# Minibinder variants against a Bacillales phosphoglycerate mutase

The target was 2,3-bisphosphoglycerate-dependent phosphoglycerate mutase from Bacillales.

Target sequence: MKGSEKTFYLIRHCQAEGQHPQAELTVEGRAQADRLARFFAQVEISYIVSSPYVRAIESIEPTLKQKGLELNTDIRLSERVLGLGNLPDWLDHLERSFNNMELKLAGGESGSEAAERGIAAVSAVPHQSIVVTYGNLLALLLNHWDPGFGFAEWRNLSNPDIFKITHDGQSAIVERVWN

Starting minibinder: DDDEELDRENIATLRKLFGIAFGDSSEALAKQVEKQYRNLRETMSPKEAFEFLARRALAYALGSDYGIQ

This is the structural model for those sequences.
Amino acid sequence: MKGSEKTFYLIRHCQAEGQHPQAELTVEGRAQADRLARFFAQVEISYIVSSPYVRAIESIEPTLKQKGLELNTDIRLSERVLGLGNLPDWLDHLERSFNNMELKLAGGESGSEAAERGIAAVSAVPHQSIVVTYGNLLALLLNHWDPGFGFAEWRNLSNPDIFKITHDGQSAIVERVWN
Amino acid sequence: DDDEELDRENIATLRKLFGIAFGDSSEALAKQVEKQYRNLRETMSPKEAFEFLARRALAYALGSDYGIQ
């Protein structure tokens, strides 16, 4: 890509009450969503896509109003399913999955499978887009462009978090731009 | 065509699965599930779209909250 660059922002949703598709943000989560809108006030944004669950949508709702943009949704931005059932060792499994992207627990997605669908969703967005997703999928997307982004980096994510991606078609610069 | 009838059956099943998994029989959830299924069908087969969504309902119903999000 000759001197043309695409910039977009990946966001982990704000603090939420739970995992139900219609679970709302907490009081703190709503304050965090207002902070996101203040962050983007001076950033040019032309397109916003989110995972379709309420907590992801509500995280970007103040920004949508501020920008006068319509919300787009894409279920491919859903959180990675690590496995089915109670996983008492889930943290160890997650760490292993960053070291082996083909690791697939029963009923779950491998890191590669989740990354593939996430990359497909993100590849479709135009320059100056916001993309709202979840902690594990966010880390897998970041790992795709920055292989150094692994388990420790996932563990240090906050709710919300923002990463700016600048991509020229061959390589990408990944910057954490949230406090 | 033949996929239309299968899509209707899959949507009906998924609406029930999500209702049970999340303890929520609201029409809002049911409409969201149908919309998600039809969106996936733009690029996936009926089997693939069903399995994608069923996995999510089952993960919630069978898993615990383990902070991955």

Nothing here was measured experimentally: all structures and binding effects are computational predictions.

## Helices 1 and 2

Round 1 made F22M in helix 1 of the starting design, the first template. Binder Phe22 had rested against target His20 and Pro21. The mutation was predicted to be tolerated, scoring about level, and the template was left alone. Met22 kept only the Pro21 contact. Elsewhere, binder Tyr60 reached target Tyr53, and binder Tyr66 added hydrogen bonds to target Gln19 and Leu82, so gains and losses may have cancelled.

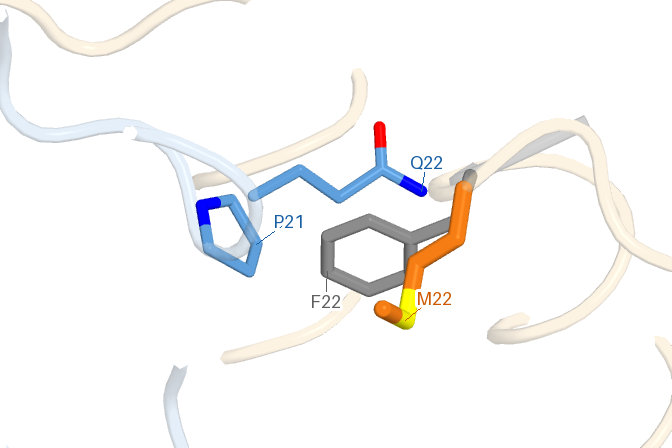
F22M near target Pro21 and Gln22, with the old binder laid onto the new pose, the old side chain gray, the new one orange and target residues blue. The close-ups each come from a single predicted structure, whose polar contacts are dashed; the text goes by what most predictions agree on, which may be fewer bonds.

Round 2 made N39Q in helix 2, where binder Asn39 had only grazed target Thr73, Asp74 and Ile75. The variant scored above the template and replaced it. Gln39 hydrogen-bonded to the backbone of Thr73 and Ile75. Glutamine carries the same amide as asparagine on a chain one methylene longer, which probably brought it within reach of the target's main chain.

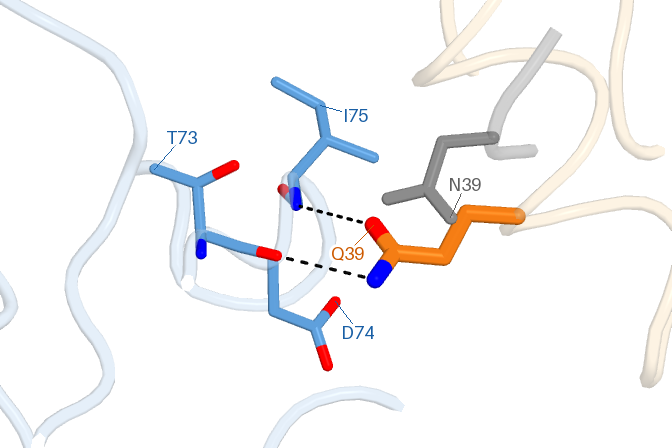
N39Q beside target Thr73, Asp74 and Ile75.

## Along helix 3

Round 3 tested F52E. Binder Phe52 had lain against target Ile75 and Arg117. The predicted effect was strongly negative, and the mutation was dropped. The variant could not be placed reliably on the target, so its contacts were unknown. Although a glutamate might in principle pair with Arg117, this site probably depended on a broad nonpolar ring covering the isoleucine and the arginine's hydrocarbon stem.

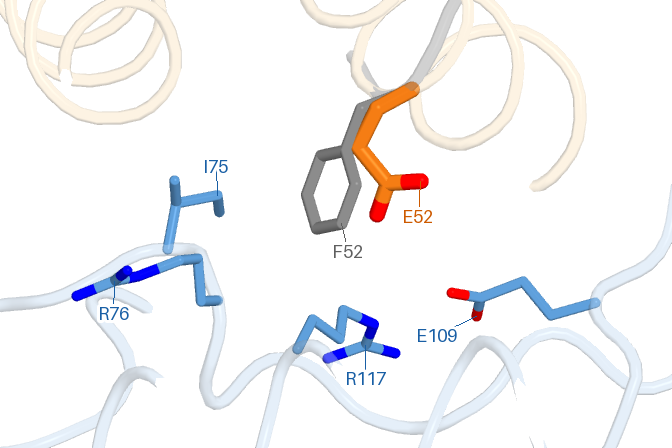
F52E laid onto the earlier design's pose, with target Ile75, Arg76, Glu109 and Arg117.

Round 4 introduced R55Y. Binder Arg55 had touched target Val81, Gly108 and Glu109 and hydrogen-bonded to the Gly107 backbone, while sitting near the like charge of target Lys104. The variant scored below the template and was set aside. Tyr55 leaned on target Leu84 and Gly107 without that hydrogen bond, and binder Phe52 and Arg56 lost their packing against target Ile75 and Ser78, respectively. Any relief from charge repulsion seemed too small to cover these losses.

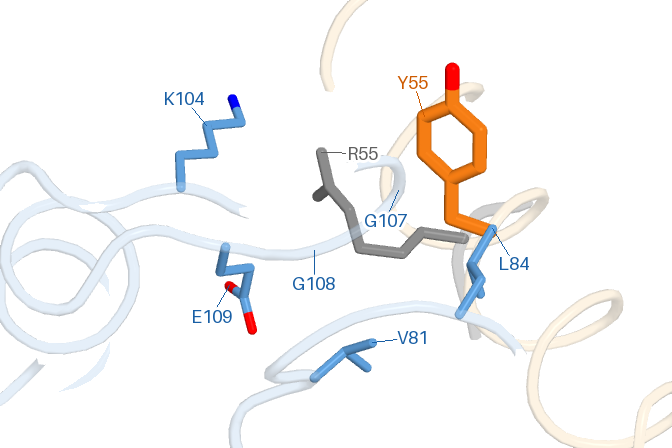
R55Y among target Val81, Leu84, Lys104 and Gly107 to Glu109.

Round 5 tried R55F, replacing the same arginine beside target Val81 and the Gly107 to Glu109 loop. The mutation was predicted to be damaging, so the arginine stayed. Phe55 touched only Gly107, while binder Phe52, Ala59 and Leu62 came away from target Ile75, Val81 and Leu84, respectively. A rigid ring, with or without a hydroxyl, appeared to suit this loop less well than a long, flexible hydrogen-bond donor.

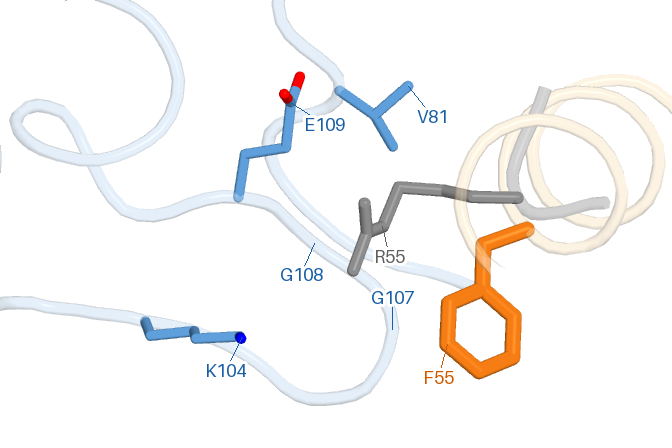
R55F among target Val81, Lys104 and Gly107 to Glu109.

Round 6 made L62V near the end of helix 3, where binder Leu62 had met target Leu84. The predicted effect was negative, and the template kept its leucine. Val62 merely brushed target Gly85, and binder Ala59 lost contact with target Val81. Valine is also hydrophobic, but it was probably too short to span the gap to Leu84.

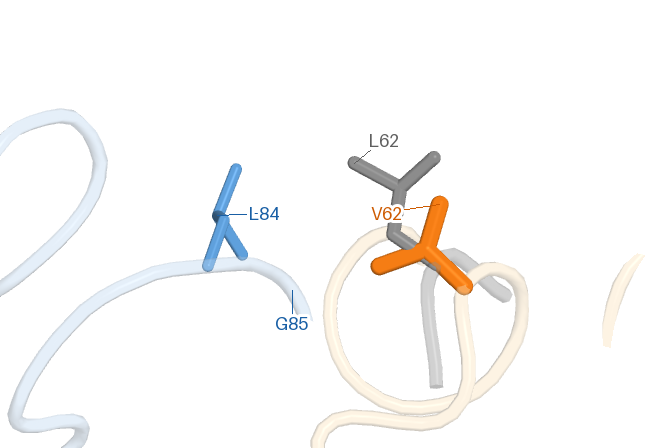
L62V next to target Leu84 and Gly85.

## The C-terminal loop

Round 7 changed the binder's terminal residue with Q69D. Gln69 had contacted target Gln19 and Glu79 and hydrogen-bonded to the target's own Arg55, while its backbone bonded to target Arg12 and Gly135. The mutation was predicted to be advantageous and entered the template, joining N39Q.

Asp69 retained the backbone bonds, formed a salt bridge with target Arg55, hydrogen-bonded to target His13 and nestled against His13 and Tyr134. A carboxylate is a natural partner for a pocket lined with arginine and histidine. That match apparently outweighed both the nearby negative charge of target Glu79 and the loss of packing between binder Tyr66 and target Leu82.

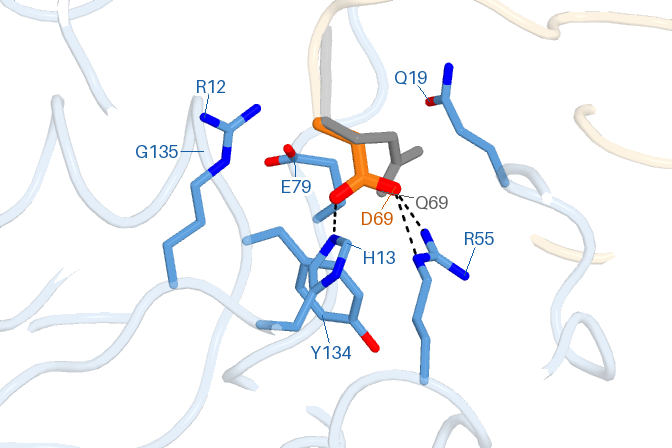
Q69D surrounded by target Arg12, His13, Gln19, Arg55, Glu79, Tyr134 and Gly135.

Round 8 tested G63L at a binder glycine that had only skimmed target Gly85. The predicted effect was neutral, and the mutation was not carried forward. Leu63 found no lasting partner on the target, which may be why the added bulk brought nothing. Contacts elsewhere shifted both ways: binder Tyr60, for example, traded target His20 for Tyr53.

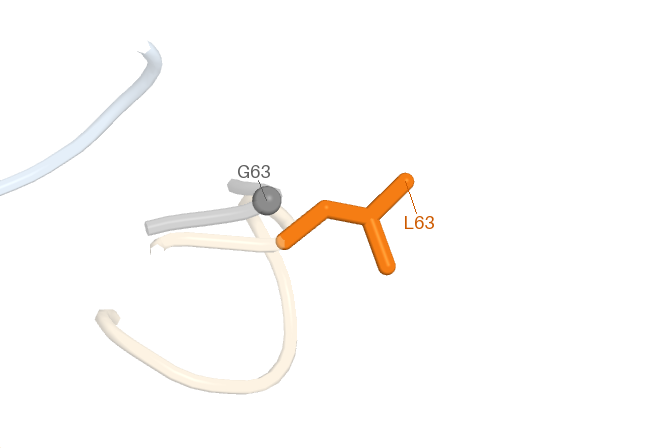
G63L, with no target residue close enough to be drawn.

Round 9 made S64L. Binder Ser64 had sat against target Leu84 and hydrogen-bonded to the Gly85 backbone. This variant scored below the template and was discarded. Leu64 touched both target residues, but the serine's hydrogen bond was gone, as was one from binder Tyr66 to the same glycine. The target backbone here seemed to favor a small polar partner over extra hydrophobic surface.

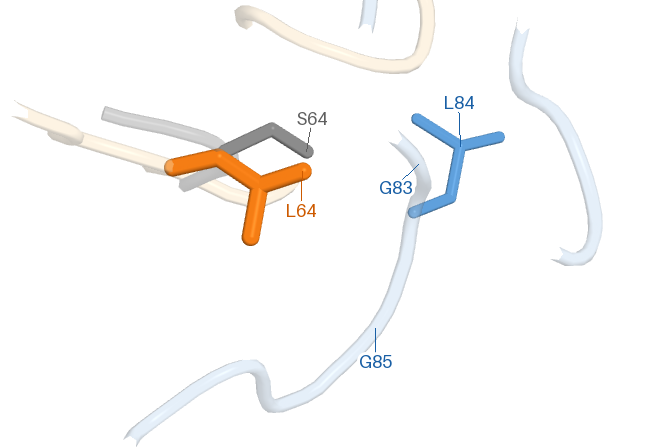
S64L alongside target Gly83, Leu84 and Gly85.

## Around target Pro21

Round 10 returned to F22M, now on a template carrying N39Q/Q69D, in which binder Phe22 touched only target Pro21. The predicted effect was positive, and the variant became the template. Met22 contacted both Pro21 and target Gln22, and its backbone hydrogen-bonded to the latter. Binder Arg56 and Tyr60 gained hydrogen bonds to target Ser78 and Tyr53, respectively, though some other contacts lapsed.

The same mutation had been neutral in round 1. One possible reason is that the phenylalanine no longer had a His20 contact to give up, while the flexible methionine now reached Gln22. A mutation's value can depend on the design around it.

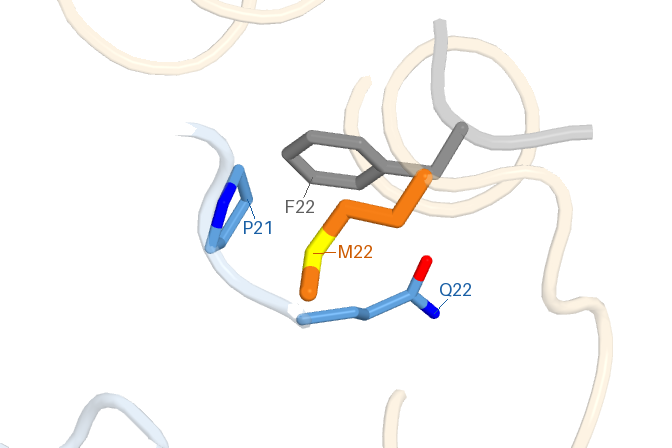
F22M beside target Pro21 and Gln22.

Round 11 introduced Y60I in helix 3. Binder Tyr60 had rested on target Pro21 and Tyr53 and hydrogen-bonded to the latter. The variant scored above the template and took its place. Ile60 kept only the Pro21 contact. Binder Leu40 gained packing against target Arg76, binder Arg56 exchanged its hydrogen bond with target Ser78 for packing, and binder Asp65 and Asp69 lost hydrogen bonds to target Gln19. These contacts did not readily explain the gain, although a more compact side chain may have fitted more easily.

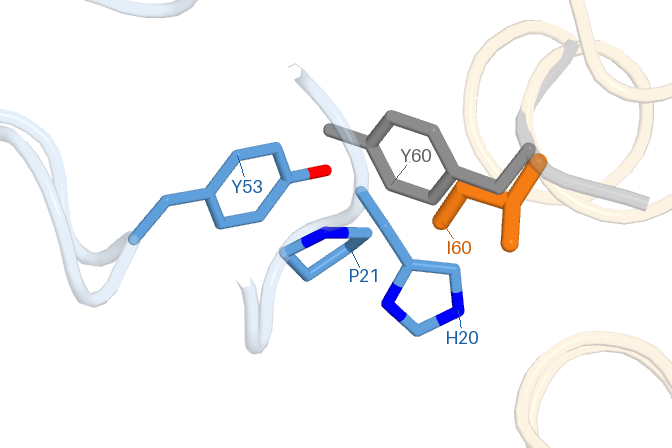
Y60I near target His20, Pro21 and Tyr53.

## The middle of helix 3

Round 12 tested L53D, where binder Leu53 had made only glancing contact with target Ile75. The mutation was predicted to be severely damaging and was rejected. Asp53 remained just as marginal to Ile75, and binder Arg55 lost a hydrogen bond to the target Gly108 backbone. So small a change in contacts hardly accounted for the drop. The leucine may instead have supported the binder's own core, where a charged residue with low helix propensity would be costly.

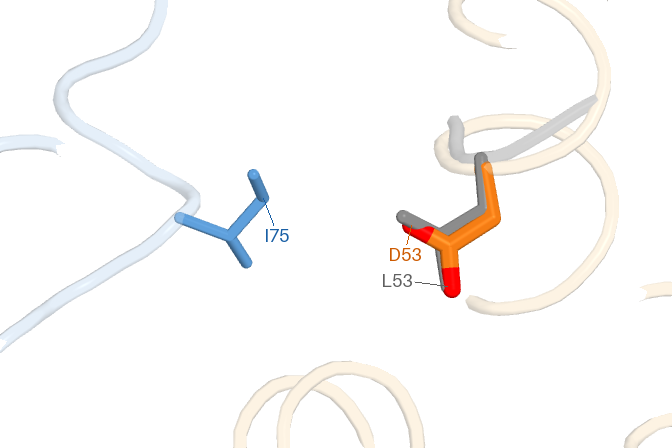
L53D near target Ile75.

Round 13 made A59I at the binder alanine whose methyl group had sat against target Val81. The predicted effect was negative, so Ala59 remained. Ile59 reached target Leu84 as well as Val81, but binder Arg55 lost its bond to target Gly108, and binder Arg56 and Tyr66 lost packing against target Val81 and Gly83, respectively. The branched side chain may have acted as a wedge, gaining contact at its neighbors' expense.

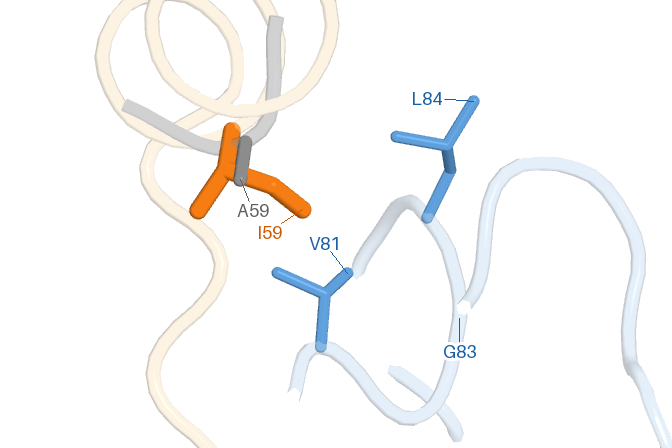
A59I facing target Val81, Gly83 and Leu84.

Round 14 tried R55I. In this template, binder Arg55 lay along target Val81 and Gly107 to Glu109, hydrogen-bonding to the backbone of both glycines. The variant scored below the template, which stayed unchanged. Ile55 touched target Leu84 and Gly107 but could not supply those bonds. Binder Leu40, Phe52 and Ala59 also lost packing, which new hydrogen bonds from binder Lys35 and Asp65 apparently did not offset. As with the aromatic replacements, the likely cost was losing arginine's reach and polar tip.

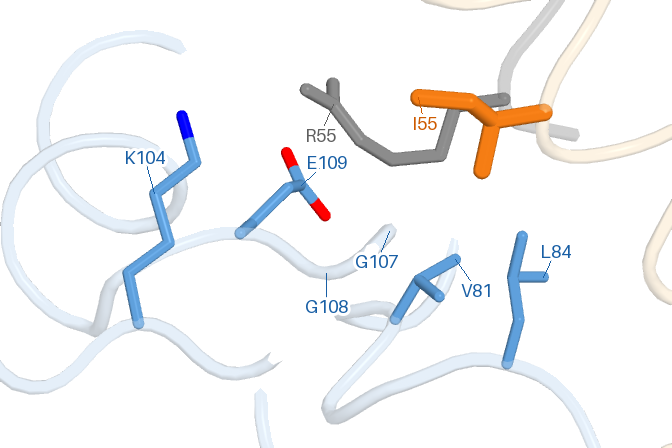
R55I among target Val81, Leu84, Lys104 and Gly107 to Glu109.

## The end of helix 1

Round 15 made M22L, where binder Met22 had contacted target Pro21 and Gln22. The mutation was predicted to be tolerated, with no clear gain, and the template kept methionine. Leu22 touched Pro21 alone, while binder Asp65 regained a hydrogen bond to target Gln19. Every residue tried here had covered Pro21, which suggested that this was the position's main job.

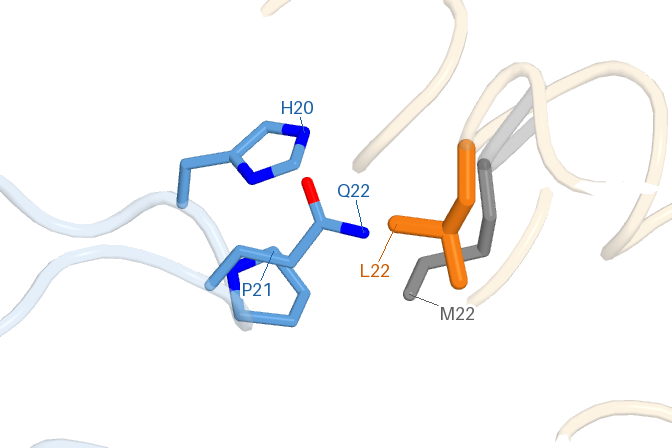
M22L near target His20, Pro21 and Gln22.

## The interface as a whole

The best design overall was the template from round 11, F22M/N39Q/Y60I/Q69D. It scored far above the starting design, and its interface was predicted with confidence.

Final minibinder: DDDEELDRENIATLRKLFGIAMGDSSEALAKQVEKQYRQLRETMSPKEAFEFLARRALAIALGSDYGID

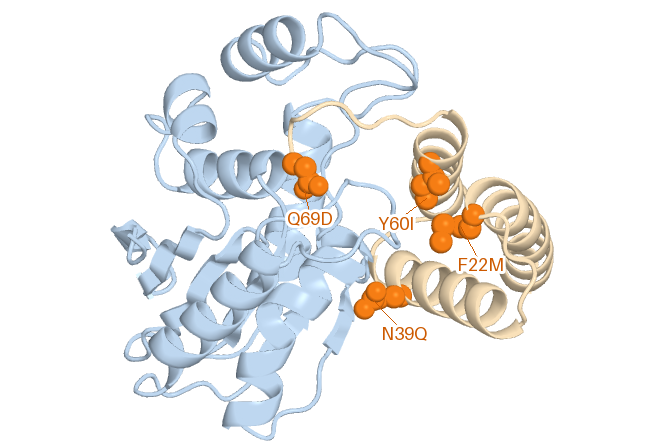
The whole final complex, with the target pale blue, the binder pale orange and side chains that differ from the start as orange spheres.

The predictions favored a binder whose tail ended in an aspartate at position 69, facing target Arg12, His13 and Arg55. Binder Tyr66 and Ile68 added hydrogen bonds and packed around target Leu82 and Trp90, though neither was varied. Where the target offered backbone, the preferred partners were hydrogen-bonding side chains of suitable length: binder Gln39 for target Thr73 and Ile75, binder Arg55 for Gly107 and Gly108, and binder Ser64 for Gly85. Binder Arg56, also never varied, formed a salt bridge with target Glu109.

At the nonpolar patches, the predictions favored a match in size: binder Phe52 over target Ile75 and Arg117, the small Ala59 against target Val81, and Leu62 long enough to reach target Leu84. Target Pro21 was well covered by methionine or leucine at binder position 22, together with isoleucine at 60.

The changes to avoid were, above all, acidic residues at binder positions 52 and 53. The predictions also disfavored aromatic or branched replacements for binder Arg55, added bulk at 59 or 64, and a shorter side chain at 62.